# Design review: an antibody Fv against citrate lyase acyl carrier protein

The target was the citrate lyase acyl carrier protein of Haemophilus influenzae. Its site lay mainly across beta strands, with neighbouring loop and helix residues, and mixed charged, polar and hydrophobic side chains.

Target sequence: MKITKVAVAGTLESSDVQVRVQPFDSLDIEINSSVAKQFGEQIEATVREVLAKLGITAAQVIVEDKGALDCVLQARVKAAAMRATDEMINWEAVL

Starting Fv: VH: QVQLQESGPGLVKPSQTLSLTCSFSGFSLSIGAYKAGWIRQPSGKGLEWLAYISGKGNAQYNPSLKSRLTISKDTSKNQVSLKITSVTAADTAVYFCARNHMGFNDYWGQGTLVTVSS VL: DIQMTQSTSSLSASVGDRVTITCRASQRIDGLLAWYQQKPGKAVKLLIYYASNLGSGVPSRFSGSGSGTDYTLTISSLQQEDFATYFCQQLYSTSYTFGQGTKLEIK

Predicted starting complex, target first:
Amino acid sequence: MKITKVAVAGTLESSDVQVRVQPFDSLDIEINSSVAKQFGEQIEATVREVLAKLGITAAQVIVEDKGALDCVLQARVKAAAMRATDEMINWEAVL
Amino acid sequence: QVQLQESGPGLVKPSQTLSLTCSFSGFSLSIGAYKAGWIRQPSGKGLEWLAYISGKGNAQYNPSLKSRLTISKDTSKNQVSLKITSVTAADTAVYFCARNHMGFNDYWGQGTLVTVSS
Amino acid sequence: DIQMTQSTSSLSASVGDRVTITCRASQRIDGLLAWYQQKPGKAVKLLIYYASNLGSGVPSRFSGSGSGTDYTLTISSLQQEDFATYFCQQLYSTSYTFGQGTKLEIK
């Protein structure tokens, strides 16, 4: 999947996460989290896993986590990435 | 708590390199998704974005000026610097440092005037 | 490049007025727009991010709306401290273009 435009998903509200995806020449993942001390490595691993399943190798992915559940984080990363591409998505590959 | 302060030469001669430094406090580029960068405003004119740099050192530049711009950081000093080569009178402006978060500039410095004149 | 147009460069109003400032993008920007307030000699302030979200510490009399190409900043009851220049900025492309500004002056 190629990232061709900017997209955002989620909010900065408590228990949510906001994800901004934008074009870049390599993969750059930038994370703030209110729970980074305890869960920062898990949060980054979740983001990387979602991007890998979508086949994204070049993007800036900027994450502001306000204590979102892992399933919420996954959903926001997927939504932002899917809004940021013009490509047809193979849903069976990303489920 | 978040504060940014610009430092610059005030006056630069045409064809020289303009160097700017931003010192900031209340956040760190070494932590998370913050970027720092530069916006300028010529007298009586609009704002023009110049560059951002992330804590990982990934730089983004305004495409119209990219060949003349270099942004760098010193994370241990909480500083971000900009160089503009081959300046002309068109580079006369107030230069602002700003923190960028999620694409928007949530904190700005007060700006520093740089005049390009013989 | 995405061009951002603030068709009104100067606007006169009185304290207590409802004021609307407009910004138009040259293409759809999907609500990825910020509003800023500038006063001479002071740091620029973020008012609104992503078209409608209030920035930290911004009074509730400020609001943003719009979609597609047309966006507005509204001040519901103008205060003395609100006389300033207001800029929009698109956050949709990596050119991050600003509007030309709208100066809000005392009538």

All structures and outcomes here were computed, and no binding was measured. Numbering is sequential along each chain, not by an antibody scheme. Binder residues are marked heavy or light, and all others belong to the target.

## 1. Heavy A59L and H101N

Heavy Ala59 in CDR-H2 grazed Phe24, while heavy His101 in CDR-H3 lay against Glu64 and hydrogen-bonded to it. Of the two, the starting Fv and this variant, the better predicted binder was the starting Fv. Heavy Leu59 found no steady contact, and heavy Asn101 kept only the hydrogen bond. Losing the ring's packing may have mattered, but neither replacement was tested alone.

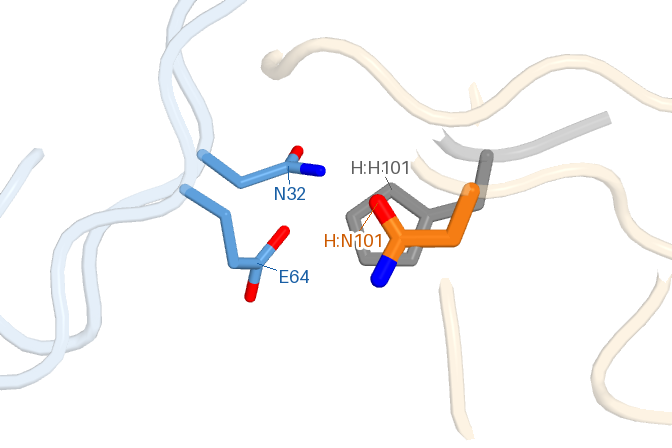
Heavy H101N near Asn32 and Glu64, with the old side chain gray, the new one orange and target residues blue. In every panel, a dashed line is a polar contact in that particular model; the description keeps to bonds found in a majority of the models.

## 2. Light L91F

Light Leu91 in CDR-L3 hydrogen-bonded to Arg20 through its backbone. Versus the running best, the variant was predicted to be the weaker binder. That bond survived, but heavy Met102 lost its packing against Val19 and Arg20, suggesting that the larger ring disturbed the neighbouring loop in this setting.

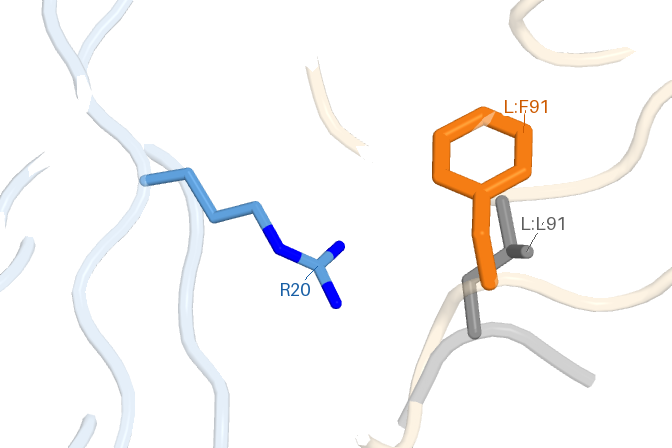
Light L91F beside target Arg20.

## 3. Light Y92G

Light Tyr92 in CDR-L3 rested against Lys5. With this replacement, predicted binding improved, and it was carried forward. Light Gly92 only brushed Val6, so new contacts did not explain the gain.

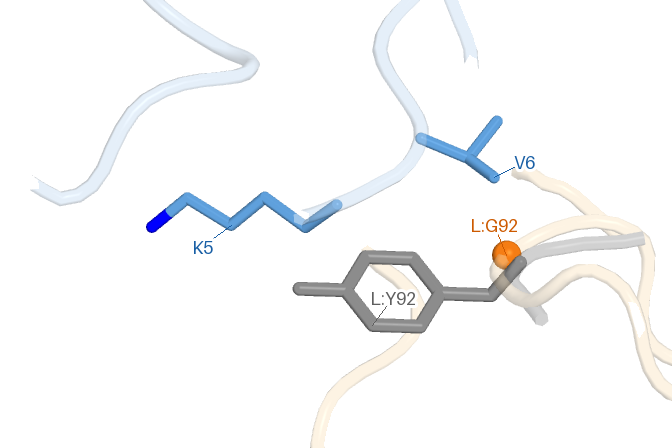
Light Y92G with target Lys5 and Val6.

## 4. Heavy M102Y

Heavy Met102 in CDR-H3 nestled among Gln18, Val19, Arg20, Ile62 and Glu64. The replacement greatly weakened predicted affinity. Heavy Tyr102 made hydrogen bonds to Arg20, Val63 and Glu64 but left Gln18 and Val19. Flexible methionine probably fitted this surface better than a rigid ring with a polar tip.

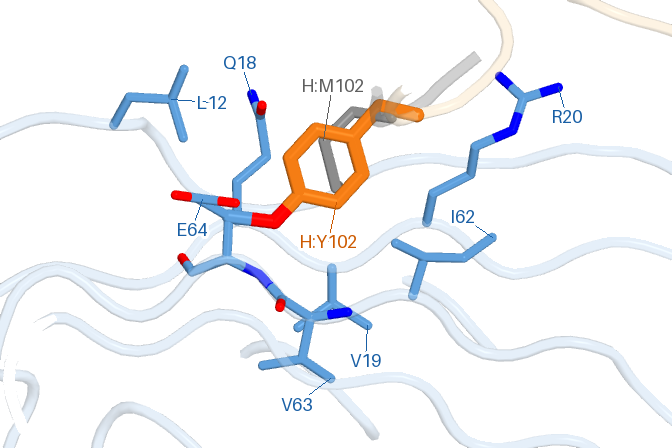
Heavy M102Y among target Gln18, Val19, Arg20, Ile62, Val63 and Glu64.

## 5. Heavy G32D and light G92Y

Heavy Gly32 in CDR-H1 skimmed target Glu30, Ile31 and Asn32, and light Gly92 brushed Val6. Of the two designs, the better predicted binder was the running best. Neither new side chain made firm contact. Undoing design 3 probably contributed, and an aspartate near Glu30 may have added repulsion.

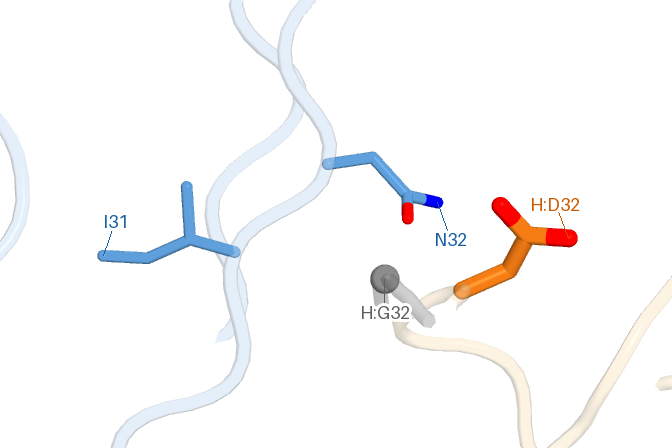
Heavy G32D near target Ile31 and Asn32.

## 6. Heavy H101K

Heavy His101 held Glu64 by packing and a hydrogen bond. Versus the running best, the variant was modelled as an equally good binder. Heavy Lys101 kept the packing but lost the bond and approached Lys66, whose like charge may have offset any attraction to Glu64.

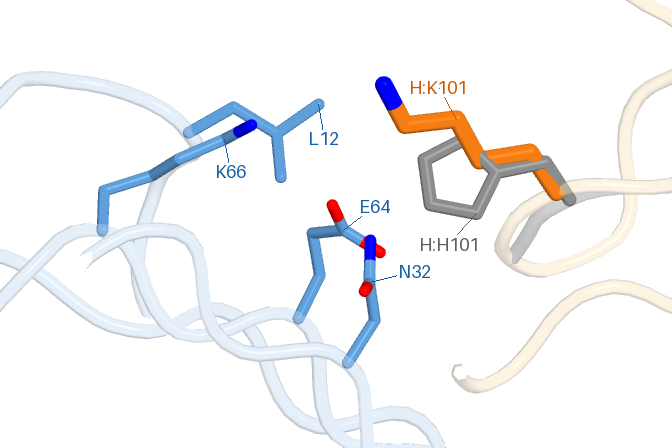
Heavy H101K with target Glu64 and Lys66.

## 7. Heavy H101R

Arginine replaced the same histidine facing Glu64. Predicted binding was essentially unaffected. Heavy Arg101 formed a salt bridge with Glu64 but also sat near Lys66, so attraction and repulsion plausibly cancelled.

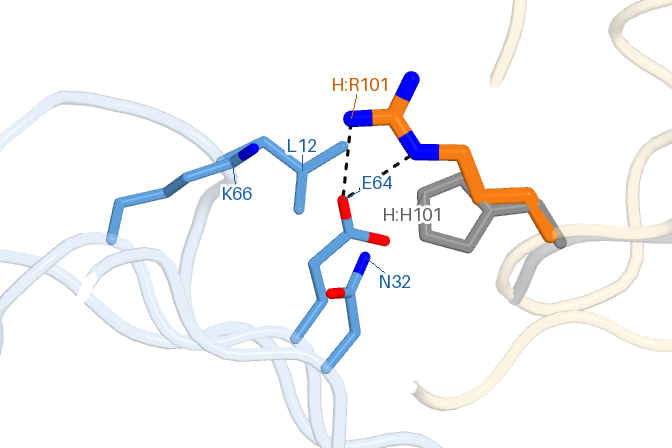
Heavy H101R with target Glu64 and Lys66.

## 8. Heavy I31T and light L91S

Heavy Ile31 in CDR-H1 grazed Asn32, and the backbone of light Leu91 bonded to Arg20. The pair left predicted affinity about as it was. Light Ser91 added a hydrogen bond to Arg20, while heavy Thr31 stayed peripheral. Heavy Ala33 lost contacts along target residues 30 to 32, perhaps offsetting the gain.

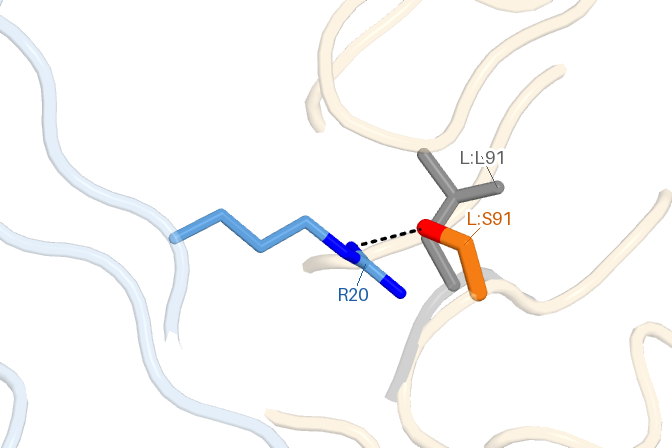
Light L91S beside target Arg20.

## 9. Light S93L

Light Ser93 in CDR-L3 lay just within reach of Val6 and Arg20. Between the running best and this variant, the prediction favored the running best. Light Leu93 gained no firm contact, and light Thr94 and light Tyr96 both lost hold of Gln22, suggesting that the bulk shifted the loop.

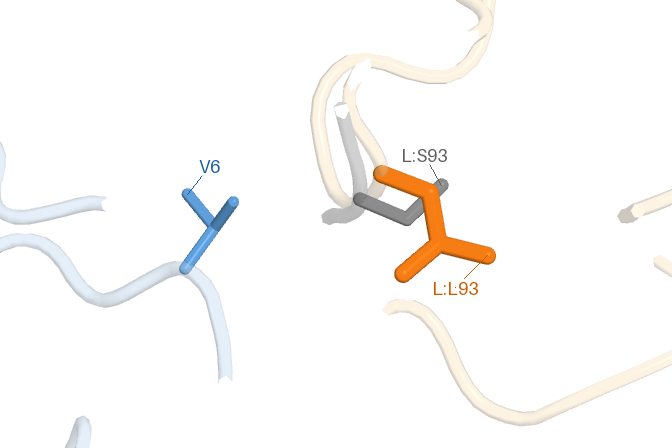
Light S93L near target Val6.

## 10. Heavy K35I and Q60L

In the running best, heavy Lys35 in CDR-H1 skimmed target Gln60 and Ile62, while heavy Gln60 in CDR-H2 packed against and hydrogen-bonded to target Gln60. The variant was predicted to be the stronger binder, and both replacements were kept. Heavy Ile35 settled against Ile62, heavy Leu60 made only glancing contacts, and heavy Ser54 engaged Asp28 and Glu30. A less polar surface probably suited the area around Ile62, though the two effects were not separated.

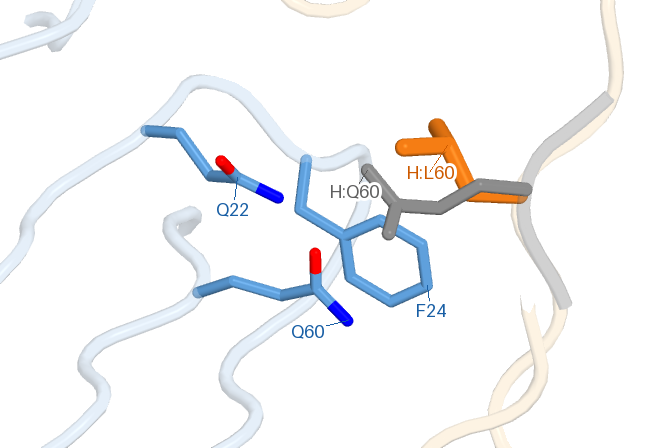
Heavy Q60L with target Gln22, Phe24 and Gln60.

## 11. Heavy G32P and A33G

Heavy Gly32 and heavy Ala33 both made backbone hydrogen bonds to Asn32, which the alanine also leaned against. Modelled binding was largely unaffected. Heavy Pro32 packed against target Glu30 and Ile31, and the backbone of heavy Gly33 bonded to Glu30. The loop apparently traded one comparable grip for another.

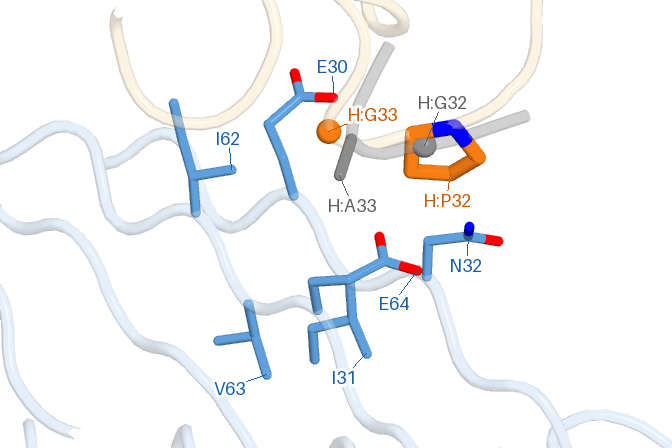
Heavy G32P and A33G along target Glu30, Ile31 and Asn32.

## 12. Heavy A33G and light L91F

Heavy Ala33 held Asn32, and light Leu91 made its backbone bond to Arg20. These replacements left computed affinity roughly unchanged. Heavy Gly33 touched the target only faintly, light Phe91 kept the bond, and light Tyr50 gained one to Gln18. Gains and losses may have balanced.

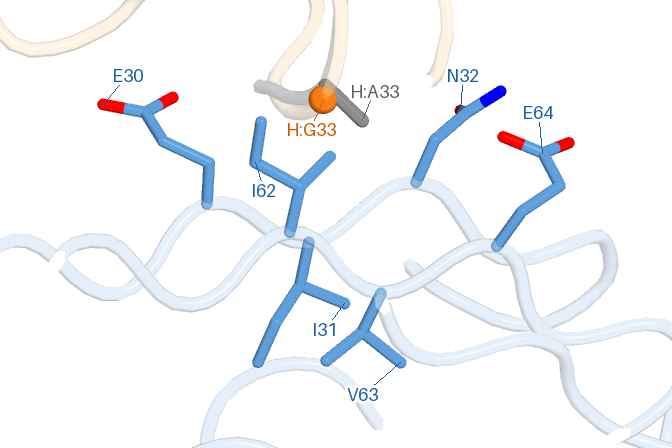
Heavy A33G near target Glu30, Ile31, Asn32 and Ile62.

## 13. Heavy G32K and A33N

Both original residues bonded to Asn32 through their backbones. Of the running best and this variant, neither was the better predicted binder. Heavy Lys32 scarcely reached Asn32, while heavy Asn33 kept its backbone bond and added a bond to the backbone of target Ile31, possibly compensating.

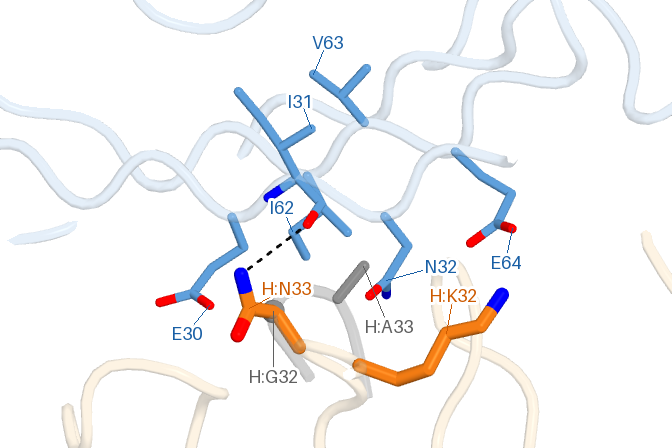
Heavy G32K and A33N along target Glu30, Ile31 and Asn32.

## 14. Heavy I35F and light L91F

Heavy Ile35 rested on Ile62, and light Leu91 bonded to Arg20. Versus the running best, the variant was predicted to be the stronger binder, and both replacements were carried forward. Heavy Phe35 spanned target Glu30, Gln60 and Ile62, while light Phe91 kept the backbone bond and light Tyr50 bonded to Gln18. Broader coverage of the strands may have helped, but heavy I35F was never isolated. Light L91F had hurt in design 2, so its effect may depend on context.

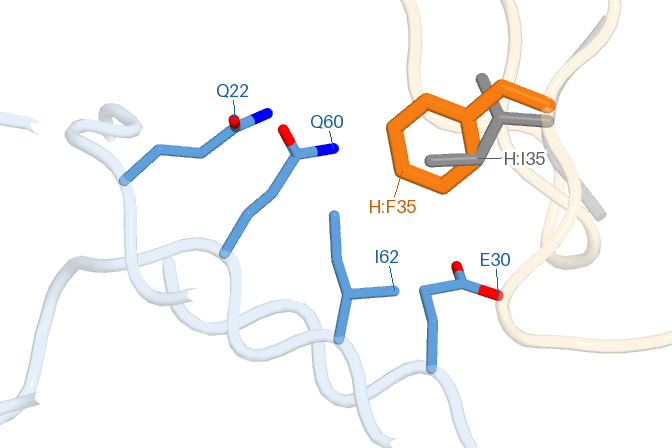
Heavy I35F with target Gln22, Glu30, Gln60 and Ile62.

## 15. Heavy A33H

Heavy Ala33 now only skimmed target residues 30 to 32 and 62 to 64. With histidine there, predicted binding was about the same. Heavy His33 bonded to Glu30 and Asn32 and packed against target Ile31. The cost of stripping water from polar groups may have absorbed the benefit.

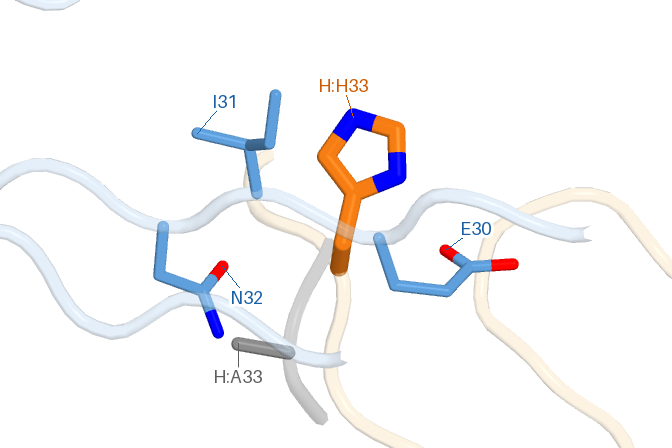
Heavy H101's CDR-H1 neighbour is not shown here, only heavy A33H near target Glu30, Ile31 and Asn32, with the old binder laid onto the new pose.

## 16. Heavy K56F and H101S

Heavy Lys56 in CDR-H2 bonded to Ile29 and Glu30 and formed a salt bridge with Glu44, close to Arg48. Heavy His101 touched Leu12 and bonded to Glu64. The pair weakened predicted affinity. Heavy Phe56 retained only the Glu30 contacts, and heavy Ser101 had no steady partner. Either loss could have been responsible.

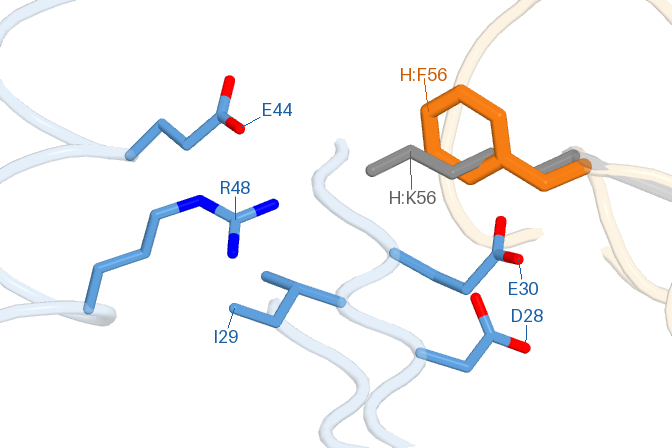
Heavy K56F with target Asp28, Ile29, Glu30, Glu44 and Arg48.

## 17. Heavy G32T and S54Y

Heavy Gly32 grazed target residues 30 to 32, and heavy Ser54 in CDR-H2 hydrogen-bonded to Asp28 and Glu30. Of the two designs, the running best was the slightly better predicted binder. Heavy Thr32 bonded to the backbone of target Ile31. Heavy Tyr54 bonded to target Gln22 and Gln60 instead of the acids and took over packing from heavy Phe35, so the rings may have competed for one surface.

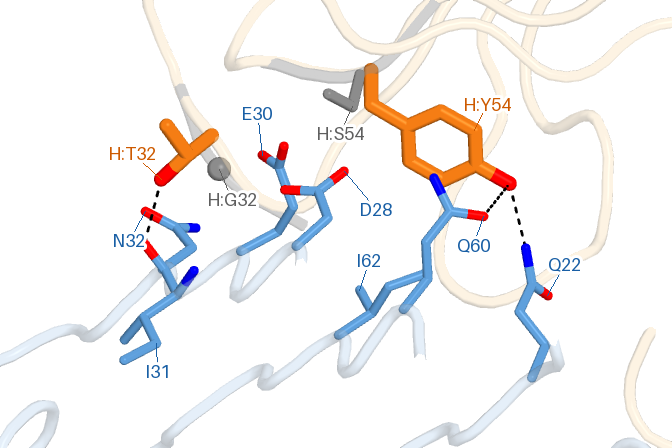
Heavy S54Y and G32T with target Gln22, Asp28, Glu30, Ile31, Gln60 and Ile62.

## 18. Heavy F35L and light G92Y

Heavy Phe35 covered target Glu30, Gln60 and Ile62, while light Gly92 brushed Val6. Versus the running best, the variant was modelled as an equally good binder. Heavy Leu35 just reached target Gln60, and light Tyr92 just reached Val6. The contacts did not explain the tie, which cautioned against treating either old residue as essential.

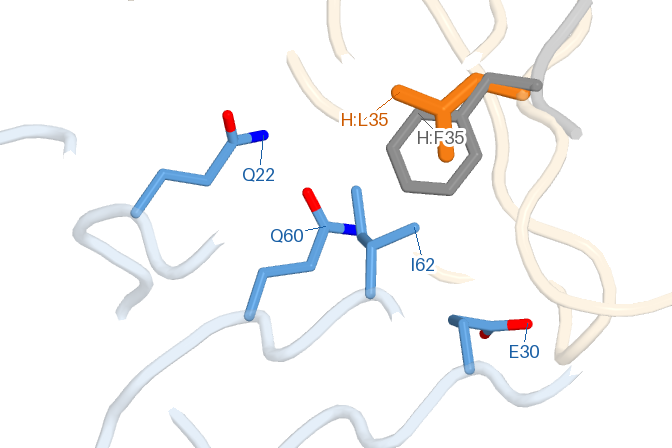
Heavy F35L with target Gln22, Glu30, Gln60 and Ile62.

## 19. Heavy A59I

Heavy Ala59 made glancing contact with Phe24. Predicted binding was essentially unaffected by the replacement. Heavy Ile59 did no more than alanine, probably because its extra bulk lay outside the interface.

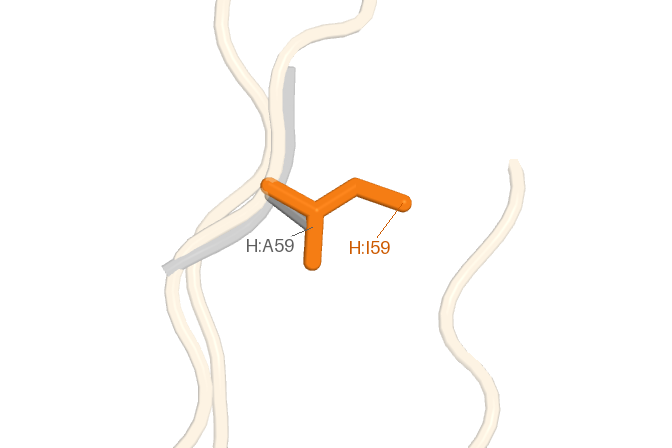
Heavy A59I, with no target residue close enough to draw.

## The overall best and what the target wants

Design 14 was the overall best and was predicted to bind far better than the start, with a confidently modelled interface. It carried heavy K35F and Q60L, and light L91F and Y92G.

Final Fv: VH: QVQLQESGPGLVKPSQTLSLTCSFSGFSLSIGAYFAGWIRQPSGKGLEWLAYISGKGNALYNPSLKSRLTISKDTSKNQVSLKITSVTAADTAVYFCARNHMGFNDYWGQGTLVTVSS VL: DIQMTQSTSSLSASVGDRVTITCRASQRIDGLLAWYQQKPGKAVKLLIYYASNLGSGVPSRFSGSGSGTDYTLTISSLQQEDFATYFCQQFGSTSYTFGQGTKLEIK

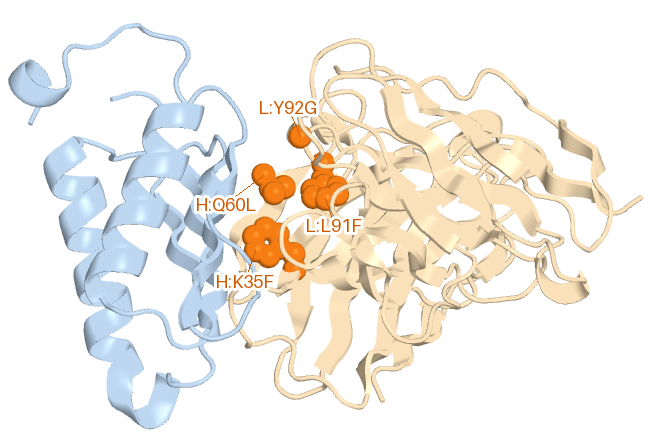
The final complex, with the target pale blue, the binder pale orange and side chains that differ from the start as orange spheres.

The predictions favored flexible methionine at heavy 102, against Gln18, Val19, Arg20 and Ile62, and hydrophobic side chains at heavy 35 and 60, near target Phe24, Gln60 and Ile62. Polar heavy Ser54, Lys56 and Asn58 met the acidic target residues Asp28, Glu30 and Glu44. At heavy 101, histidine, lysine and arginine all packed against Glu64 and served about equally. CDR-L3 held Arg20 through the backbone of light 91, and Gln22 through light Thr94 and light Tyr96. Glycine at light 92 helped when tested alone.

The predictions most clearly disfavored tyrosine at heavy 102, and also leucine at light 93. Designs with a shorter side chain at heavy 101 or an aromatic ring at heavy 54 or 56 also lost ground, though each carried a second replacement. Changes at heavy 31 to 33 and heavy 59 brought no predicted gain, even when they added contacts.